Reading a minibinder interface on Endonuclease III

A tryptophan sits in a loop near the start of Endonuclease III from Coprothermobacter, followed by a second tryptophan and a proline. This loop and the neighbouring helices form the site for a 65-residue minibinder.

The target sequence: MHTLISLLLAFQPDPNWWPGSSSFEIAVSAVLTQNTSWNNVSKAMERLAKSGINNWEQILKAKDLETIINPAGFYRRKATTLRELAMLMQKDPIPSREELLNVKGIGPETADSILLYALGKPEMVVDSYTYRVLRNCGLVNGPFNYEQIKQLLITTLGQDSTNVDILKRLHAAFVEVAKNYCKKKPHCVECPLNKKEGLPKESPPFNC

The starting binder: MSIWVLFGEAKRNPDDDELLRRLGQAAAAKGDSQFRAFMHMVEGAPQEEAARRMLERAQRLAREQ

Folding the sequences together gives this model.
């Protein structure tokens, strides 16, 4: 585990991975990205901007929110979530993880994405890409358990688990490795986790 | 004005160098580079290869200022 994390952090030195210029844009896109592509989210974010929706009060006042965000899919559900999040953010601009999780339609991944990327809080983000890389490398067994994997990463990071930039880099590294190398059929020969330095040749990278 | 509007318009008009320069300048604003963020958004998606090349050109054009 420690060696894998070190390789991932060396692979991803830049914490500026999440698109958006404001905490509002980052939090909204974190909700919208659920079960869809970033291409679809970018269309919805463009439409929000063109409609003059740039803050939480404007979310609550929007009459056509569902129509505006519909490129992101699940738009009735996501619009309800955004309105509830807007009410929370107006009352409590730095809500706790528990408060975020109590918003209907916000699960642990979305809550931690908002905390880490929008609010600058040291919450490790875990997703299906994180799980796939860890499983394919033989470091995790059994079904995906978000809180279990999050705790495993936090424990391994130790004091680094309080460093927001390290957590952003680690999350981004897992996603990039999963998308480009560690797919359903892993391409381990070119994978950055297949290191040739600092280990014997008979010690292959992590079953990747 | 909005980086999301600039990005969408640049994707639809990838040969408009003035538009790409505006996107590149907006992405570099406030000392927080958004180029890596937008590159991540399109990376690993073969259907987004044109968007990746557009972002690289936008970055280069912004640096020429």

Every structure and effect described here is a model's prediction, and none has been checked by experiment. Each mutant is built on the best binder so far, the working design, and compared with it. Mutations are always in the binder.

1. Does the binder bind better with Lys30Gln? Lys30, in its second helix, has no steady contact with the target. No, binding is predicted to be worse. The glutamine rests against target Ser21, so the contacts don't explain the loss, though giving up a positive charge may matter.

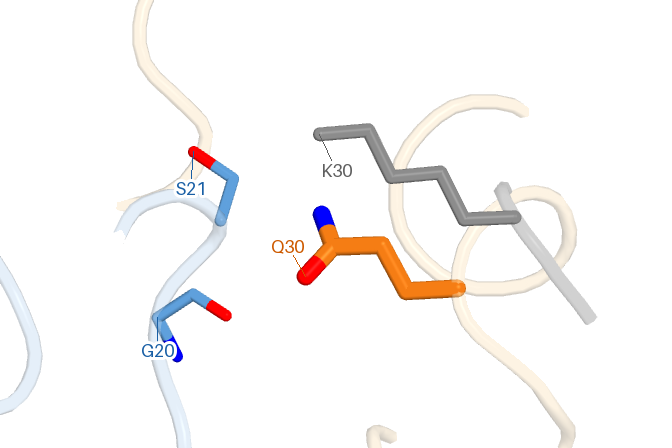
Lys30Gln near target Gly20 and Ser21, with the old binder laid onto the new pose, the old side chain gray, the new one orange and target residues blue. Only one of the repeated predictions is pictured each time, with dashes for its possible hydrogen bonds; the text goes by what most predictions agree on, which may be fewer bonds.

2. Is Trp4Ile worth synthesizing for tighter binding? Trp4, in the first helix, lies against target Pro19, Gly20, Ser42 and Met45 and hydrogen bonds to target Glu25. No, it is expected to bind far worse. Isoleucine reaches only target Met45, and binder Phe7 loses touch with target Ser42. A short, branched side chain probably cannot span loop and helix as the broad indole ring does.

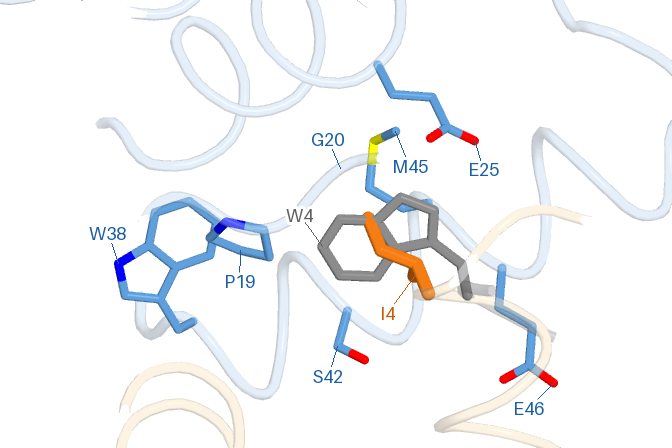
Trp4Ile with target Pro19, Gly20, Glu25, Trp38, Ser42, Met45 and Glu46.

3. Does Trp4Asn/Phe38Leu/Met41Trp improve binding? Besides Trp4, this replaces Phe38, which grazes target Pro19, and Met41, which nestles against target Pro19, Trp38 and Ser42. No, predicted binding falls steeply. The model cannot place this mutant with confidence, so there are no new contacts to read. Losing Trp4 could be enough, given the previous mutant, but the three effects cannot be separated.

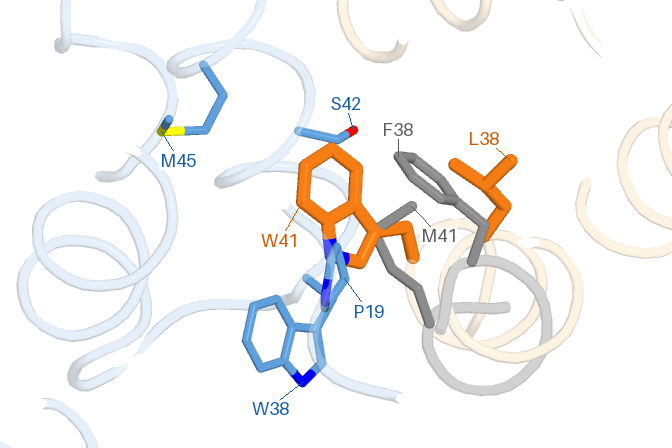
Met41Trp and Phe38Leu with target Pro19, Trp38, Ser42 and Met45.

4. If Arg36Trp were the only change, would binding stay the same? Arg36, in the third helix, leans on target Asp14. No, it would be expected to decrease. The tryptophan finds no lasting partner. A flexible, positive side chain likely suits this acidic neighbourhood better than a rigid, neutral ring.

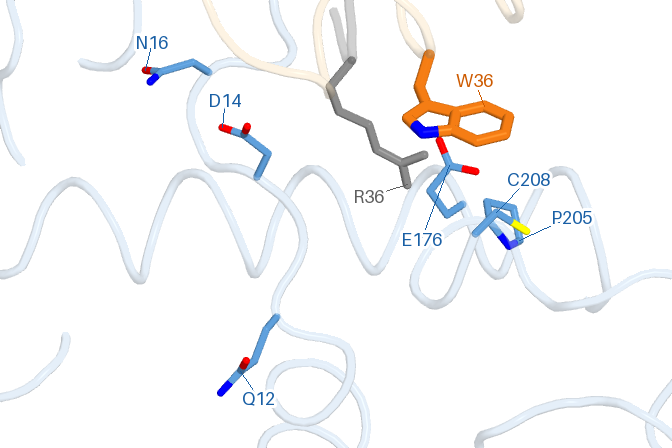
Arg36Trp with target Gln12, Asp14, Asn16, Glu176, Pro205 and Cys208.

5. What is the likely effect of Gly8Phe? Gly8, in the first helix, just brushes target Glu46. Likely a large loss in binding, with no reliable pose predicted. Glycine may be what lets this helix lie close to the target, leaving no room for a phenyl ring.

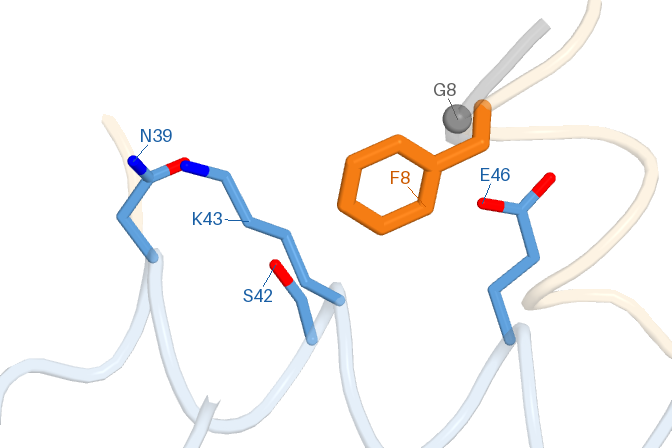
Gly8Phe with target Asn39, Ser42, Lys43 and Glu46.

6. Does Lys11Gln/His40Trp/Met41Ala strengthen or weaken the complex? Lys11 hydrogen bonds to target Asn39, His40 both touches and hydrogen bonds to target Trp17 and Glu176, and Met41 sits against target Pro19, Trp38 and Ser42. The prediction is that it strengthens it, and this becomes the working design. Gln11 has no steady partner, while Trp40 lies against target Trp17, Val175 and Lys179. Ala41 touches target Trp38 and makes a backbone-to-backbone hydrogen bond with target Asn39, which also bonds to binder Gln47. Binder Trp4 loses its contacts with target Gly20 and Glu25. A larger ring at 40 and a smaller neighbour may seat the helix more snugly, but no single mutation can be credited.

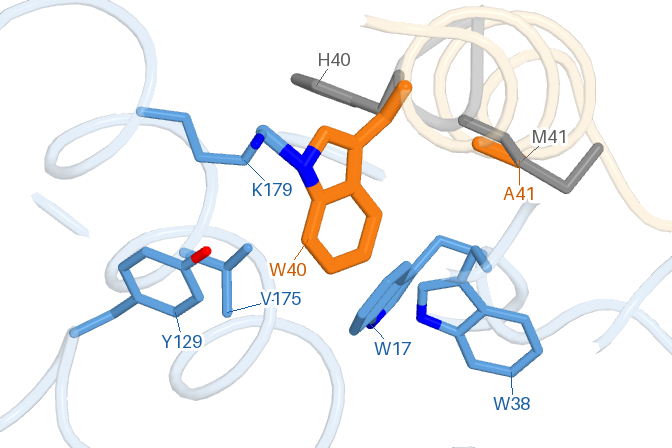
His40Trp and Met41Ala with target Trp17, Trp38, Tyr129, Val175 and Lys179, the old binder laid onto the new pose.

7. Is binding better with Gln34Val? In the working design, this loop glutamine hydrogen bonds to the backbone of target Asn16 and Trp18. No, it is modelled as worse. Valine settles against target Trp17 and Pro19, but its side chain cannot hydrogen bond. The added nonpolar contact apparently does not repay the lost bonds to exposed backbone.

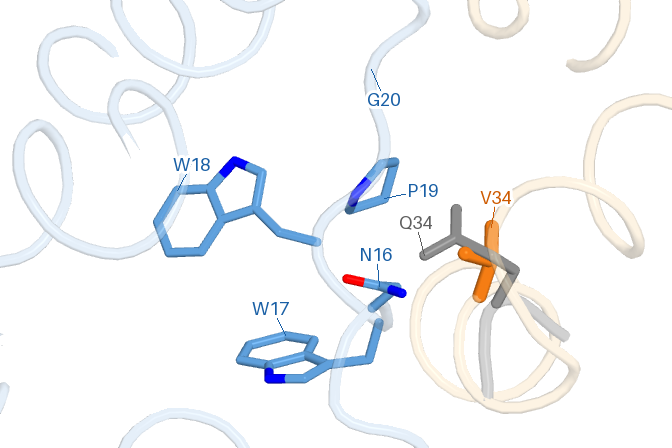
Gln34Val with target Asn16, Trp17, Trp18, Pro19 and Gly20.

8. Would Ala45Val be worth making for a tighter binder? Ala45, in the loop after the third helix, rests on target Asn39. Yes, likely so: predicted binding improves, and the mutation joins the working design. Valine touches the same residue, perhaps filling the space more fully. Farther off, binder Lys30 takes over from Gln34 in bonding to the backbone of target Asn16 and Trp18, binder Ser33 leaves target Trp17, and binder Asp32 nears the like-charged target Asp14. The gain may therefore not be purely local.

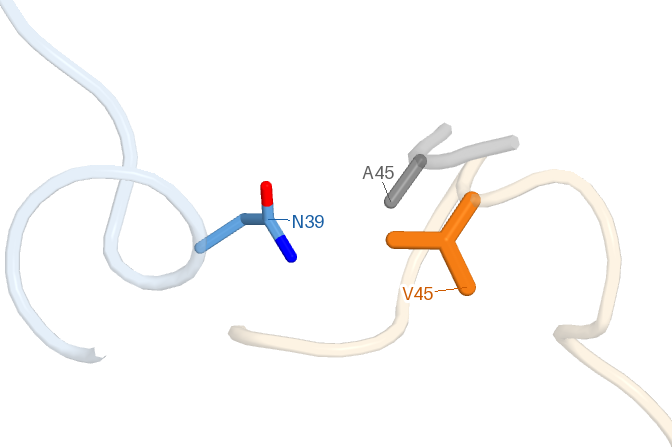
Ala45Val with target Asn39.

9. Does Ala37Glu make the binder hold on better? Ala37, in the third helix, is tucked among target Trp17, Pro19 and Trp38. No, computed binding drops sharply. No trustworthy pose emerges, plausibly because a longer, charged side chain is forced into a tight, nonpolar hollow.

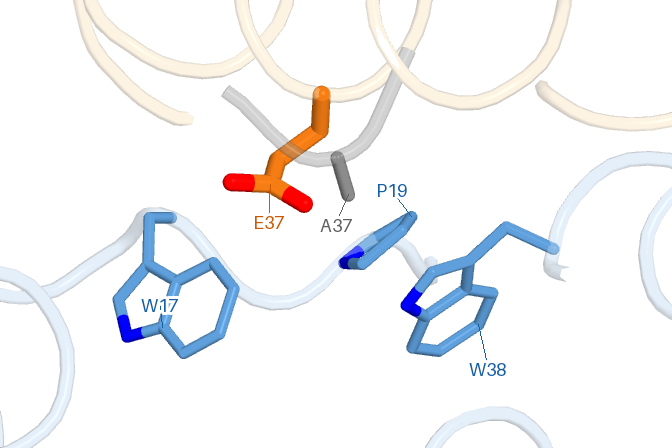
Ala37Glu with target Trp17, Pro19 and Trp38.

10. Would binding stay the same with Ser2Ala/Val5Leu/Arg12Gln? Ser2 hydrogen bonds to target Glu25, Val5 touches target Lys50, and Arg12 forms a salt bridge with target Glu46 while sitting near the like-charged Lys50. No, it is predicted to decrease greatly. Ala2 and Gln12 make no steady contact, while Leu5 reaches target Ala49 as well as Lys50. Binder Met1 moves onto target Glu25 and Met45, but binder Ile3 loses target Gly20 and Ser21, and binder Trp4 loses target Trp38. Removing the polar anchors may unseat the first helix, though the blame cannot be divided.

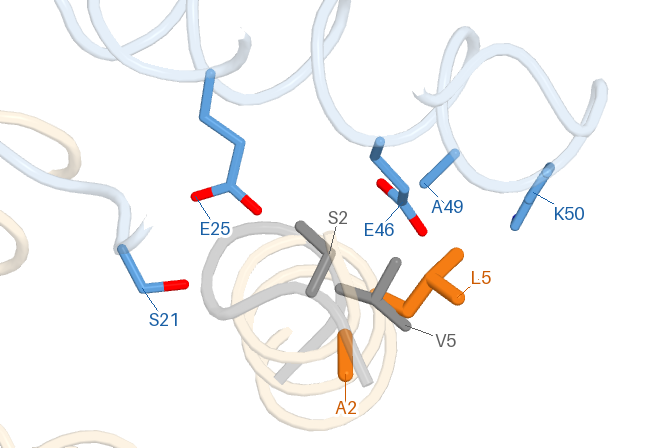
Val5Leu and Ser2Ala with target Ser21, Glu25, Glu46, Ala49 and Lys50.

11. What should we expect from Trp4Tyr/Gln34Lys/Ala41Asp? Trp4 now lies against target Pro19, Trp38, Ser42 and Met45. Gln34 touches target Pro13 and hydrogen bonds with target Asp14, and Ala41 meets target Trp38 and Asn39. Likely a large loss in binding. Tyr4 keeps broad contact and bonds to the backbone of target Pro19, but misses target Trp38. Lys34 shifts to the backbone of target Gly20, and Asp41 bonds to that of target Trp38 and Asn39. Meanwhile, binder Lys30 loses its bonds to the target loop. The new bonds may not offset that loss or the cost of partly burying a charge at 41.

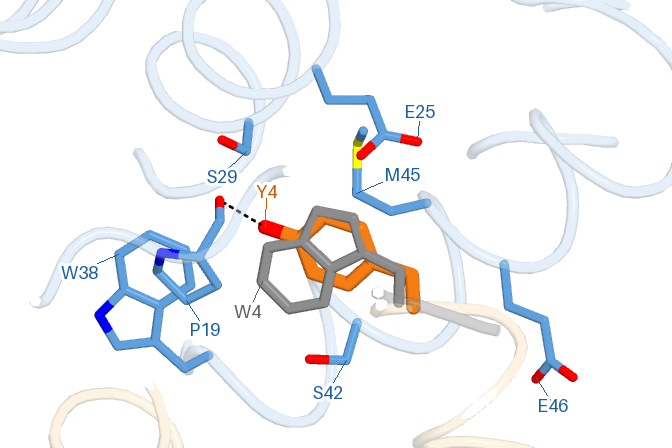
Trp4Tyr with target Pro19, Glu25, Ser29, Trp38, Ser42, Met45 and Glu46.

12. Does Ser2Pro strengthen or weaken the complex? Ser2, just ahead of the first helix, hydrogen bonds to target Glu25. It weakens it greatly in the prediction. Proline touches target Ala49 instead. Binder Ile3 loses its backbone bond to target Ser21, and binder Lys30 slips from target Asn16 toward Gly20. Neither proline nor the earlier alanine can bond to the glutamate as serine does, which suggests that this bond helps position the binder.

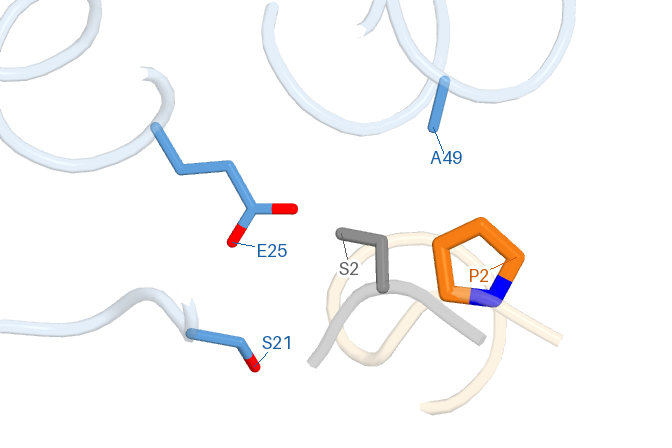
Ser2Pro with target Ser21, Glu25 and Ala49.

13. Does the binder do better with Lys30Arg/Phe38Ile/Glu43Asp? Lys30 bonds to the backbone of target Asn16 and Trp18 and, like Phe38, touches target Pro19. Glu43 forms a salt bridge with target Lys179. No, predicted binding is far worse. Arg30 moves to target Gly20 and Ser21, and neither Ile38 nor Asp43 holds a steady contact. The smaller side chains may simply fall short of their partners, though this mutant alone cannot say which change matters.

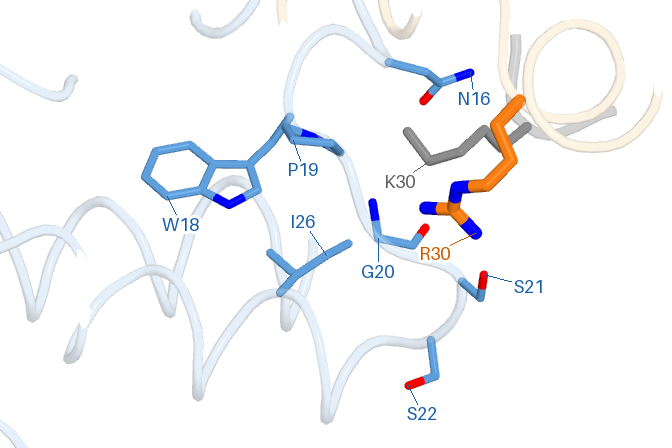
Lys30Arg with target Asn16, Trp18, Pro19, Gly20, Ser21, Ser22 and Ile26.

14. Is Lys30Arg alone worth synthesizing for tighter binding? It replaces the same lysine, with its hold on target Asn16, Trp18 and Pro19. Probably not; predicted binding is about the same, so lysine stays. Arginine keeps the hydrogen bonds and reaches target Gly20 in place of Pro19, while binder Arg36 loses touch with target Pro13. Either long, positive side chain seems to serve, which points to Phe38Ile, Glu43Asp or the combination as the cause of the previous loss.

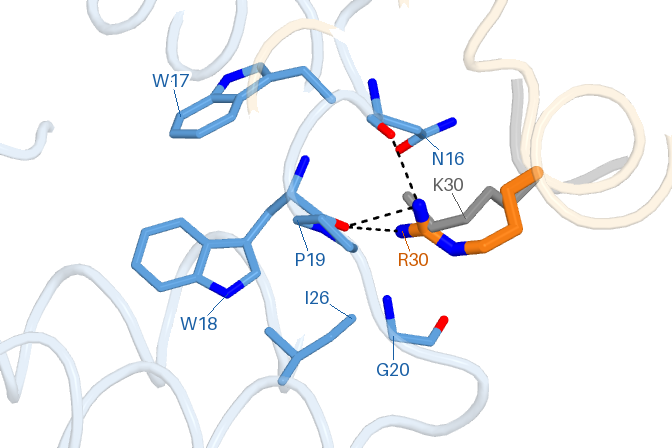
Lys30Arg with target Asn16, Trp17, Trp18, Pro19, Gly20 and Ile26.

15. Does Glu9Met improve binding? Glu9, in the first helix, forms a salt bridge with target Lys50 but sits near the like-charged target Glu46. No, the modelled binding is much weaker. Methionine only skims target Glu46. Across the interface, binder Ser33 gains contacts with the target loop while binder Lys30 loses bonds to it. The salt bridge appears to be worth more than relief from the repulsion.

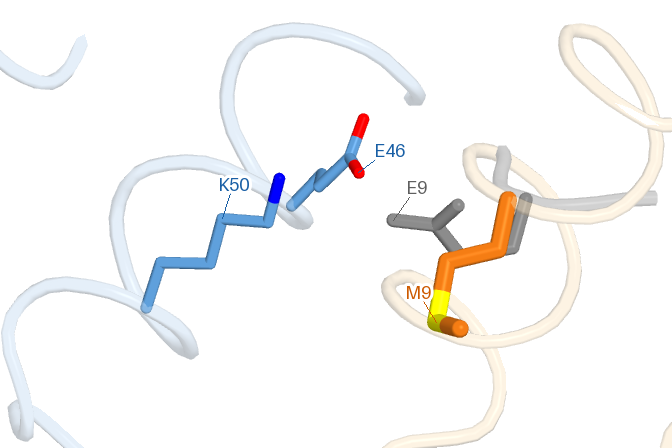
Glu9Met with target Glu46 and Lys50.

16. With Asp32Ser/Arg36Glu/Ala41Asn, would binding be unchanged? Asp32 touches target Trp17 near target Asp14. Arg36 lies against target Pro13 and Trp17 and pairs with target Glu176, and Ala41 meets target Trp38 and Asn39. No, a large decrease is predicted. Ser32 hardly reaches target Asp14, Glu36 has no steady partner, and Asn41 keeps target Trp38 but loses the backbone bond to Asn39. Reversing the charge at 36 is a plausible cause, in line with Arg36Trp, but it is not isolated here.

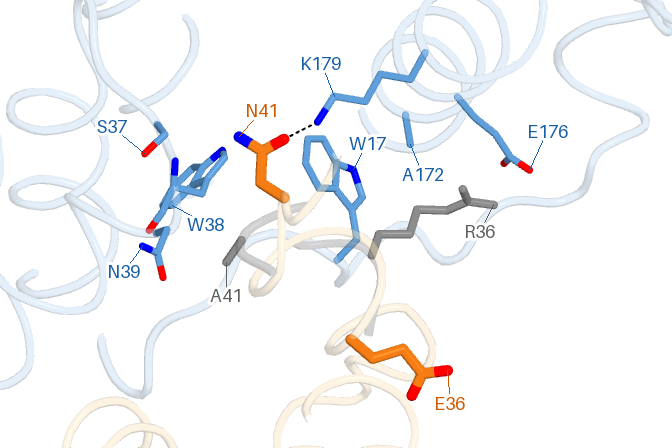
Ala41Asn and Arg36Glu with target Trp17, Ser37, Trp38, Asn39, Ala172, Glu176 and Lys179.

17. What is the likely effect of Asp32His/Ala37Ile/Phe38Met? Asp32 rests on target Trp17, Ala37 sits among target Trp17, Pro19 and Trp38, and Phe38 touches target Pro19. Likely a large loss in binding. His32 only grazes target Asp14, Met38 has no lasting contact, and Ile37 touches the same residues as alanine. Binder Lys30 loses its bonds to target Asn16 and Trp18. Extra bulk at 37 may push the loop away, which would fit Ala37Glu, although the other mutations could contribute.

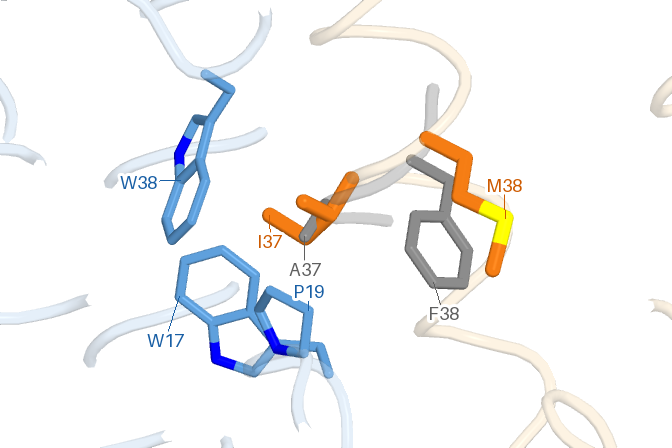
Ala37Ile and Phe38Met with target Trp17, Pro19 and Trp38.

The best design overall is mutant 8, which carries Lys11Gln/His40Trp/Met41Ala/Ala45Val. It is predicted to bind far better than the start, with a confidently modelled interface.

Its sequence: MSIWVLFGEAQRNPDDDELLRRLGQAAAAKGDSQFRAFMWAVEGVPQEEAARRMLERAQRLAREQ

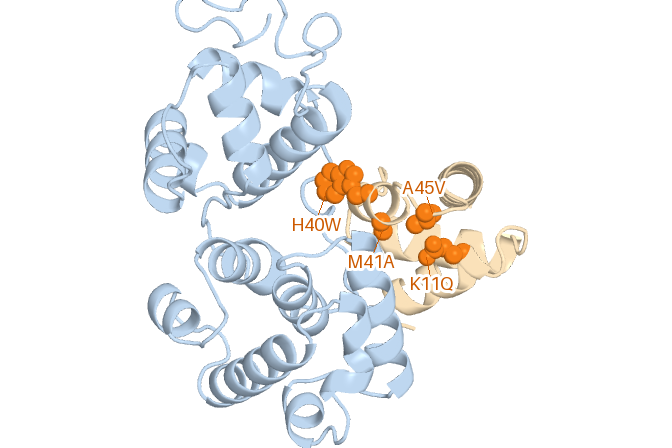
The final complex, with the target pale blue, the binder pale orange and the side chains that differ from the start shown as orange spheres.

So what does this target want? The predictions favor a close, largely nonpolar fit around its Trp17, Pro19 and Trp38. On the binder, that means tryptophan at 4, small residues at 8 and 37, and valine rather than alanine at 45, against target Asn39. Tryptophan at 40 and alanine at 41 are favored as part of a set with Gln11. Phe38 looks worth keeping, though it is never changed alone.

Around that core, the predictions favor matched polar partners: binder Ser2 for target Glu25, Glu9 for target Lys50, and Arg36 for target Glu176. The target loop's exposed backbone suits lysine or arginine at binder position 30 and glutamine at 34. The salt bridges from binder Arg12 to target Glu46 and from binder Glu43 to target Lys179 may help too, though the evidence comes only from combined mutations. The changes to avoid are shrinking binder Trp4, putting bulk or charge where the helices lie close to the target, and trading a hydrogen bond or salt bridge for a nonpolar side chain.